# A helical minibinder against an ArsR-type protein

The starting design is an 85-residue helical minibinder with no reliably predicted position on its target, an HTH arsR-type domain-containing protein from the Terrabacteria group.

Target sequence: MPIIEELAAAVSLFHSLADPSRLLILRRLGQSEARVRDLTDELGLAQSTVSEHVACLRDCGLVTARAEGRQNFYSVATPEVLDVLESAQQLLASTGHKVDLCTTYGSQTR

Starting design: SNYSIEDIAFVVEIFIDYLLENVPGWKDLLKKLRKMTKKIKKDKKEKHEKKNKRALFAILFILLYIMVANGIDFLKVLKEAKAKQ

Computed backbone of the complex, before any changes:
Amino acid sequence: MPIIEELAAAVSLFHSLADPSRLLILRRLGQSEARVRDLTDELGLAQSTVSEHVACLRDCGLVTARAEGRQNFYSVATPEVLDVLESAQQLLASTGHKVDLCTTYGSQTR
Amino acid sequence: SNYSIEDIAFVVEIFIDYLLENVPGWKDLLKKLRKMTKKIKKDKKEKHEKKNKRALFAILFILLYIMVANGIDFLKVLKEAKAKQ
């Protein structure tokens, strides 16, 4: 049955999201558009880290850019992914596990 | 998308079975996810289809996250499962 082959792209997409910093960036961009500088300031991540993750998210089609002058404002291109991530977080919370899928240094509620 | 509940659940069950056999420390969560997957497979109500697909993809994402955290190559797991069909 070719179901495994048909789902391989979706599996690869979710595998690429299995990075705490990348997830944090994606969820932040789901709230409102942002420049790389905004993401580095708000999330406490290095600029090279943010730029690399945003480029990957853009290459995967999850993030899009809007140019305004010399600046790029990034946003989520496919909001359906955010619904899946939210459902996963709610599922983990409902089972008593305290794993935050988007936890990175300095990004947790403290 | 064109993926049916049965299609997504098939992959989910492969990953759950593999992780239950190979990754200690997650057993309670994995058993709950397996139970949820079986319950979703039994739910034939059309009005629940979008919700159920979202739940299955959420489960799939959790499983993949666990696999990455434990250094498990999910493509190898899928390839082995395909070879046994």

All structures and changes in binding described here come from computation, not from laboratory measurement. Each round makes one substitution in the baseline, meaning the best design so far, and is compared with it.

## Helix 3 and the loop before helix 2

Round 1 changes alanine 55 to methionine, and predicted binding is much stronger. The binder now takes a defined position, with Met55 on its third helix resting against the target's Leu91. The longer, flexible side chain probably reaches a hydrophobic surface that alanine cannot. Met55 joins the baseline.

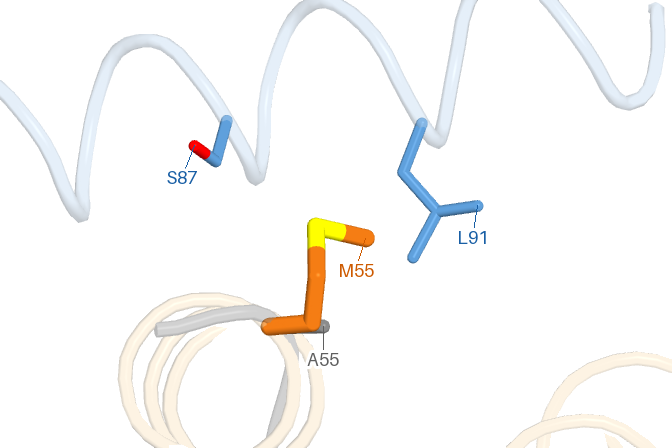
Alanine 55 (gray, the old side chain) to methionine (orange, the new one), with target Ser87 and Leu91 in blue. Throughout, dashed lines are the polar contacts of just the one model drawn; the description keeps to bonds found in a majority of the models.

Round 2 changes alanine 58 to glutamine, and predicted affinity is far lower. Ala58, a turn further along helix 3, sits against the target's Ser87 and Ala88, whereas the glutamine variant cannot be placed reliably. There may be no room for a long polar side chain, and alanine stays.

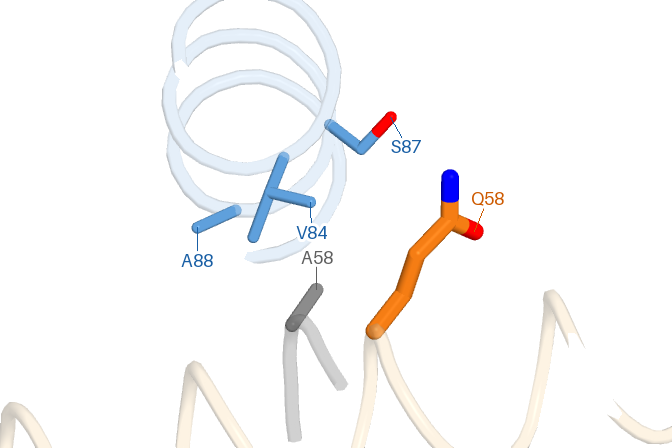
Alanine 58 to glutamine, beside target Val84, Ser87 and Ala88.

Round 3, alanine 58 to glycine, is expected to give a much weaker binder. The binding position again becomes uncertain, although crowding cannot be the cause. Glycine removes the methyl group facing the target's Ser87 and Ala88 and tends to loosen helices, and either effect could matter.

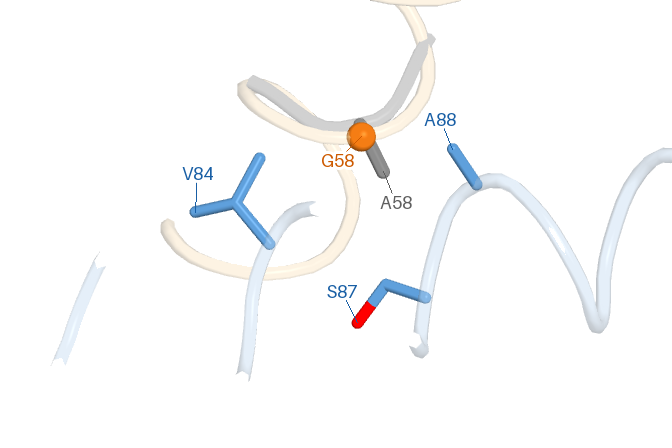
Alanine 58 to glycine, beside target Val84, Ser87 and Ala88.

In round 4, changing tryptophan 26 to asparagine weakens predicted binding. The binder's Trp26 reaches from a loop to the target's His97, while asparagine finds no consistent partner, perhaps because it offers too little nonpolar surface. Elsewhere, binder Phe74 gains target Ser12 and binder Phe10 loses target Ile3. Tryptophan is kept.

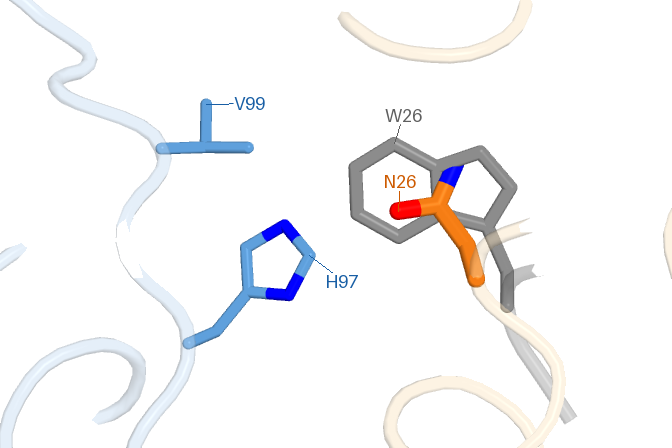
Tryptophan 26 to asparagine, near target His97 and Val99.

Round 5 takes tyrosine 65 to serine, and predicted affinity drops sharply. Tyr65, on helix 3, lies against the target's Ala18 and Leu101 and hydrogen-bonds to the Leu101 backbone. Serine has a hydroxyl too, but is presumably too short to make these contacts. The variant has no dependable pose and is set aside.

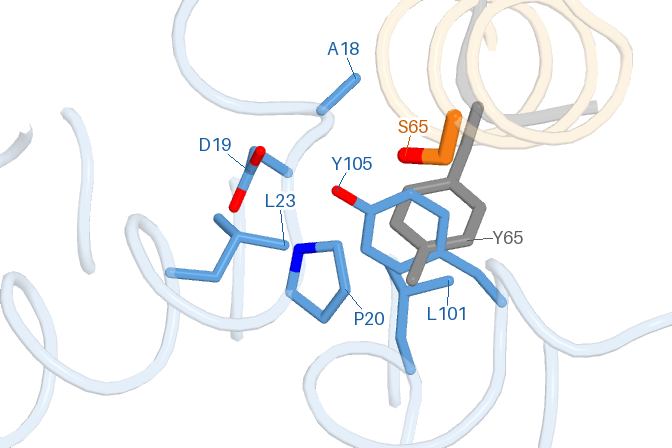
Tyrosine 65 to serine, with target residues including Ala18, Leu23 and Leu101.

## Facing the target's N-terminal helix

Round 6 changes phenylalanine 74 to tyrosine, and predicted binding is stronger. Either ring, projecting from binder helix 4, touches the target's Val11 and His15. Binder Phe10 and Val68 actually lose their contacts with target Ile3 and His15, respectively, so the contacts do not explain the gain. Tyr74 is carried forward.

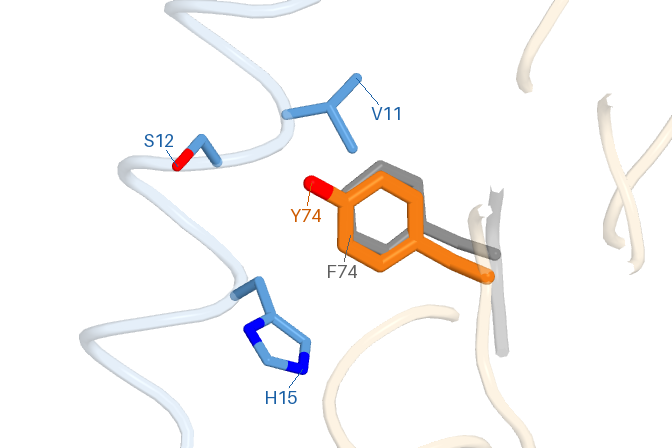
Phenylalanine 74 to tyrosine, beside target Val11, Ser12 and His15.

With aspartate 7 to asparagine in round 7, predicted affinity is higher. Asp7, on binder helix 1, touches the target's Ile3 but holds a negative charge near its Glu6. Neutral asparagine keeps the Ile3 contact and hydrogen-bonds to Glu6, plausibly turning a repulsion into an attraction. Binder Phe10 regains Ile3, while binder Tyr3 loses a hydrogen bond to the Glu6 backbone. Asn7 enters the baseline.

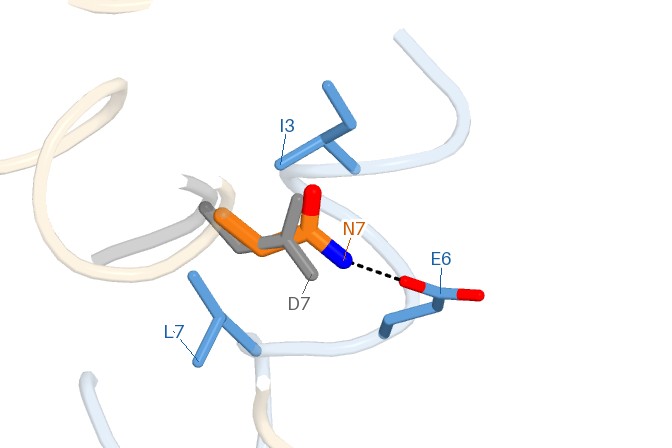
Aspartate 7 to asparagine, beside target Ile3, Glu6 and Leu7.

Round 8 changes leucine 64 to phenylalanine, and the result is expected to be a far weaker binder. Both side chains reach from helix 3 to the target's Val11, Phe14 and His15, and binder Leu60 even gains a contact with Phe14. These contacts leave the loss unexplained, though a rigid ring may fit less comfortably. Leucine remains.

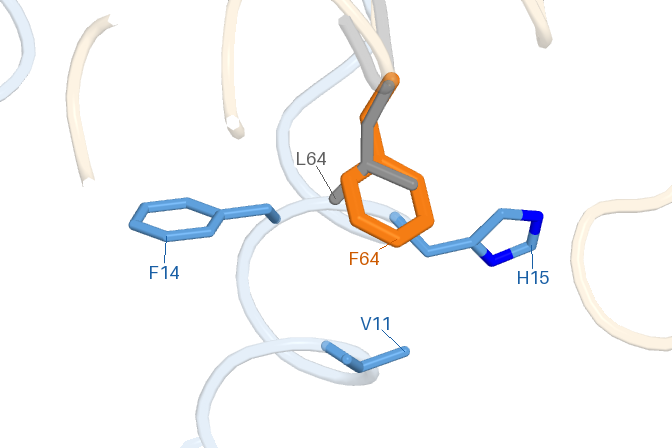
Leucine 64 to phenylalanine, beside target Val11, Phe14 and His15.

## The contact faces of helices 3 and 1

In round 9, alanine 58 to leucine makes predicted binding much weaker. The fit against the target's Ser87 and Ala88 gives way to an uncertain pose. Since nonpolar leucine fares as poorly as glutamine, bulk seems a likelier problem than polarity.

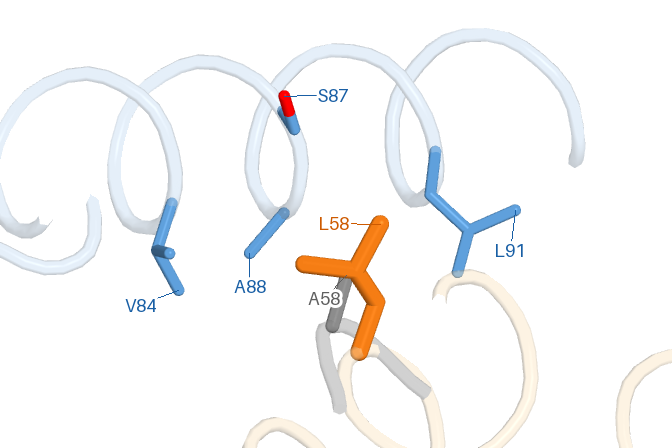
Alanine 58 to leucine, with target Val84, Ser87, Ala88 and Leu91.

Round 10 changes isoleucine 62 to alanine, and predicted affinity is much lower. Ile62, on helix 3, nestles among the target's Ala88, Leu91 and Leu92. Alanine probably leaves this hydrophobic patch underfilled, and the binder no longer docks convincingly.

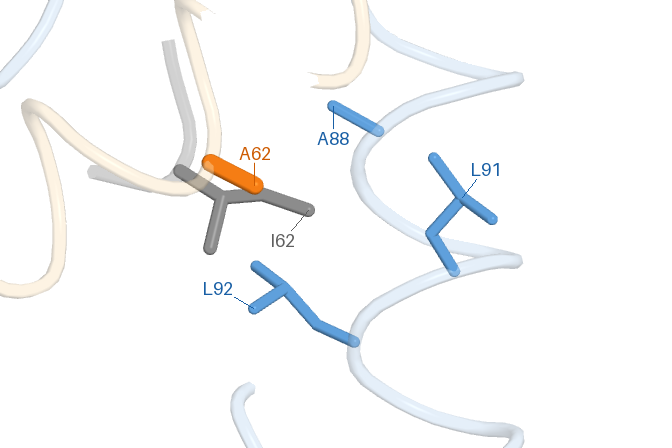
Isoleucine 62 to alanine, beside target Ala88, Leu91 and Leu92.

Changing asparagine 7 to phenylalanine in round 11 greatly weakens predicted binding. The ring spreads over the target's Ile3, Glu6 and Leu7 but cannot make asparagine's hydrogen bond to Glu6. Binder Tyr3 recovers its bond to the Glu6 backbone, and binder Leu64 loses target His15. Covering a charged group without giving it a polar partner may cost more than the added packing returns, and Asn7 stays.

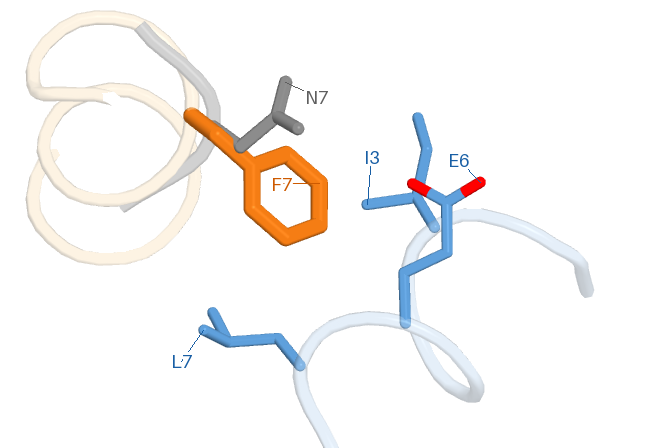
Asparagine 7 to phenylalanine, beside target Ile3, Glu6 and Leu7.

Round 12, isoleucine 62 to tyrosine, is expected to yield a much weaker binder. Isoleucine's contacts with the target's Ala88, Leu91 and Leu92 are replaced by no clear arrangement at all. Together with the alanine result, this suggests a site suited to a medium-sized hydrophobic side chain.

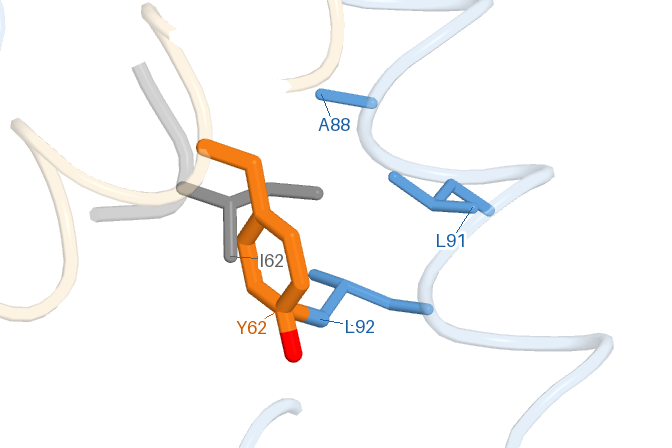
Isoleucine 62 to tyrosine, beside target Ala88, Leu91 and Leu92.

Round 13 takes alanine 58 to tyrosine, and predicted affinity falls steeply. The binder's placement is again unresolved, probably because a ring cannot fit where alanine meets the target's Ser87 and Ala88. The baseline is unchanged.

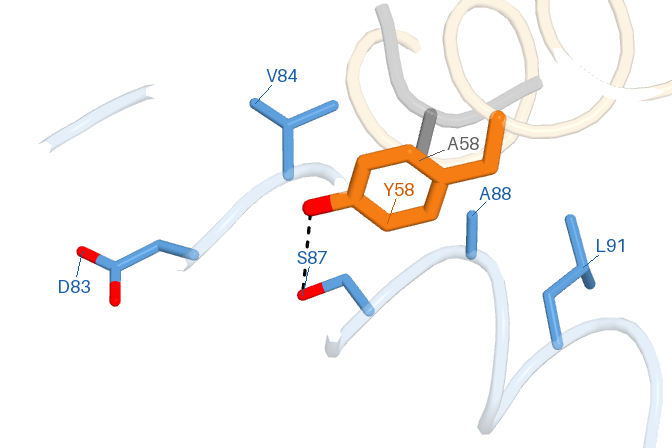
Alanine 58 to tyrosine, with target Asp83, Val84, Ser87, Ala88 and Leu91.

## Along helix 3 and around the loop

Round 14 changes phenylalanine 61 to leucine, and predicted binding is weaker. Phe61, on helix 3, bridges distant parts of the target sequence by touching Phe14, Leu17, Leu23, Leu85 and Leu101. Leucine misses Leu23 and Leu101, suggesting a partly filled pocket. Binder Leu29 also loses target Leu92, and a new salt bridge from binder Lys82 to target Glu5 does not make up the difference.

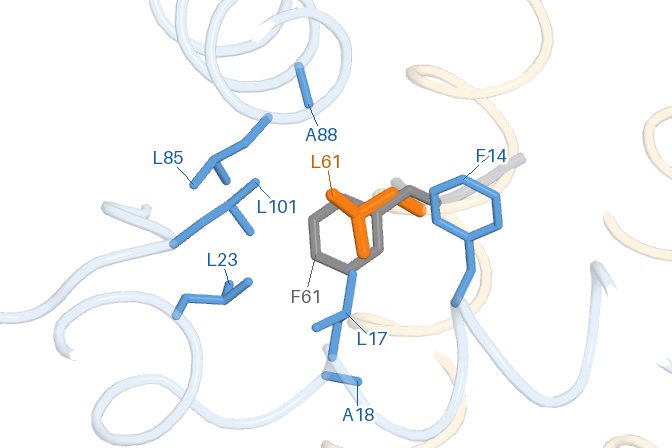
Phenylalanine 61 to leucine, among target Phe14, Leu17, Leu23, Leu85 and Leu101.

In round 15, glycine 25 to tyrosine leaves predicted affinity essentially unchanged. Neither residue at this loop position engages the target consistently, which may explain the tolerance. Binder Val68 regains target His15 without evident benefit, and glycine stays.

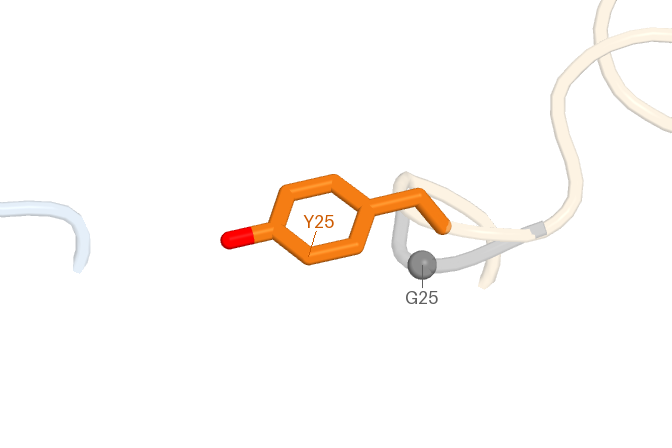
Glycine 25 to tyrosine, with no target residue near enough to be drawn.

Round 16 changes phenylalanine 61 to lysine, and predicted binding is far weaker. No trustworthy pose emerges. A charged amine is probably costly to bury among the target's Phe14 and the leucines that surround the original ring.

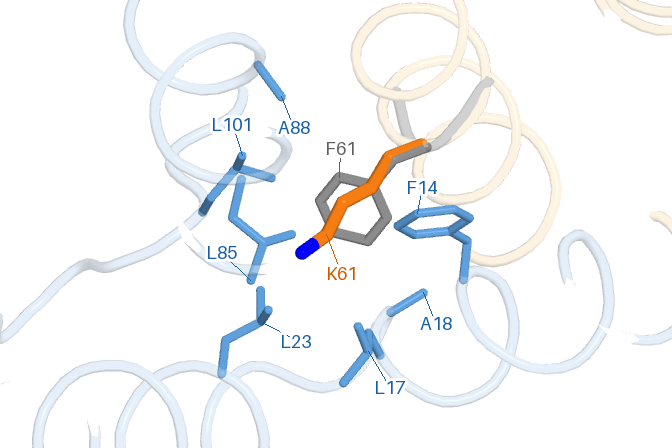
Phenylalanine 61 to lysine, laid onto the baseline's pose among target Phe14, Leu17, Leu23, Leu85 and Leu101.

With arginine 54 to methionine in round 17, predicted affinity is lower. Both side chains lie along the target's Asp83 and Val84 from helix 3, but only arginine hydrogen-bonds to its Ser87. Losing that bond, and perhaps a positive charge near Asp83, seems to outweigh new contacts of binder Leu60 with target Phe14 and binder Val68 with target His15. Arginine is retained.

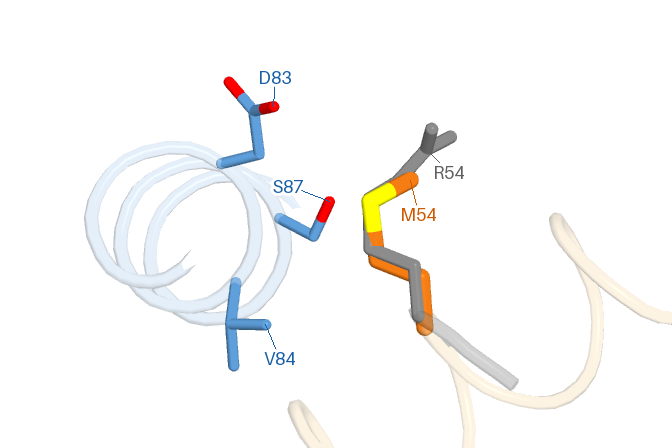
Arginine 54 to methionine, beside target Asp83, Val84 and Ser87.

Round 18 changes tryptophan 26 to isoleucine, and the variant is expected to bind about as well as the baseline. Unlike asparagine, isoleucine preserves the loop's contact with the target's His97, so nonpolar bulk may be enough without an aromatic ring. With no clear gain, Trp26 remains.

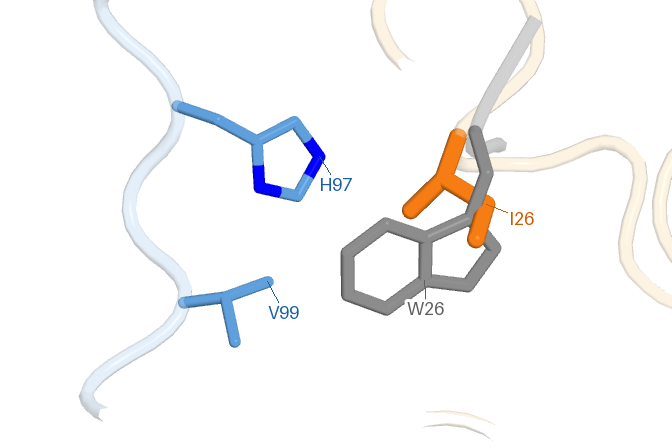
Tryptophan 26 to isoleucine, near target His97 and Val99.

Round 19 takes phenylalanine 61 to valine, and predicted binding is much weaker. Valine touches the target's Phe14, Leu85 and Ala88 but misses Leu17, Leu23 and Leu101. Binder Leu29, Met55 and Tyr65 also lose target Leu92, Leu91 and Ala18, respectively, as though an underfilled pocket unsettles the wider interface. Phe61 stays.

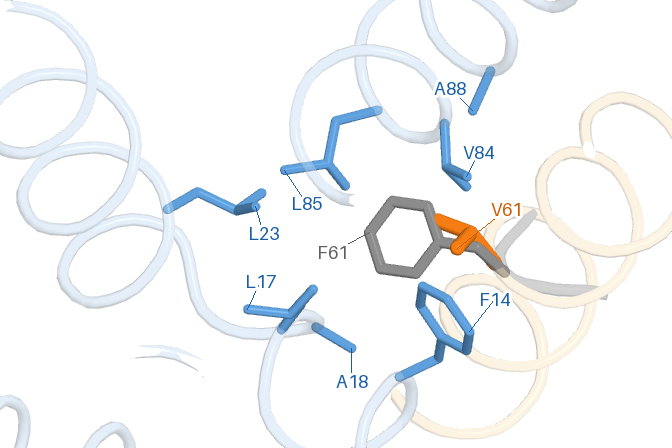
Phenylalanine 61 to valine, among target Phe14, Leu17, Leu23, Leu85 and Ala88.

## The whole interface

The best design is the one from round 7, which carries Met55, Tyr74 and Asn7. Its interface is confidently modelled, and its predicted binding is far stronger than that of the starting design.

Final design: SNYSIENIAFVVEIFIDYLLENVPGWKDLLKKLRKMTKKIKKDKKEKHEKKNKRMLFAILFILLYIMVANGIDYLKVLKEAKAKQ

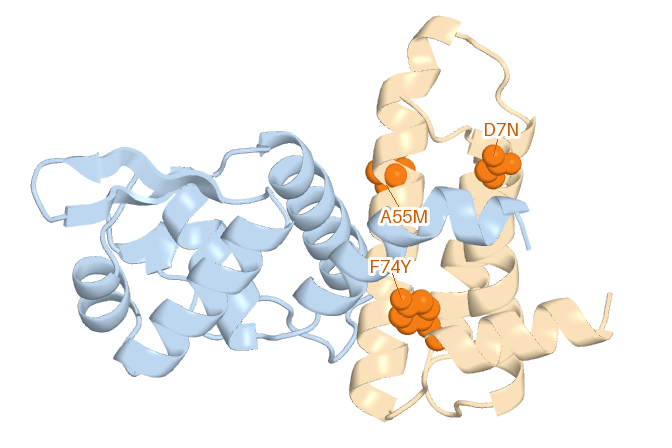
The final complex, with the target pale blue, the binder pale orange and the side chains that differ from the start as orange spheres.

The predictions favor a binder whose third helix carries a closely fitted, mostly hydrophobic face. That means aromatic rings at 61 and 65, medium aliphatic side chains at 62 and 64, methionine at 55 to reach the target's Leu91, and alanine at 58, where glycine and all the larger residues tried fare much worse.

Around that face, they favor hydrogen-bond donors, with binder Asn7 meeting target Glu6 and binder Arg54 meeting target Ser87. They also prefer tyrosine to phenylalanine at 74 and a sizable nonpolar residue at 26, while position 25 accepts glycine or tyrosine. They argue against a negative charge or a nonpolar ring at 7, a charged or smaller residue at 61, shortening 62 or 65, and adding bulk at 58, 62 or 64.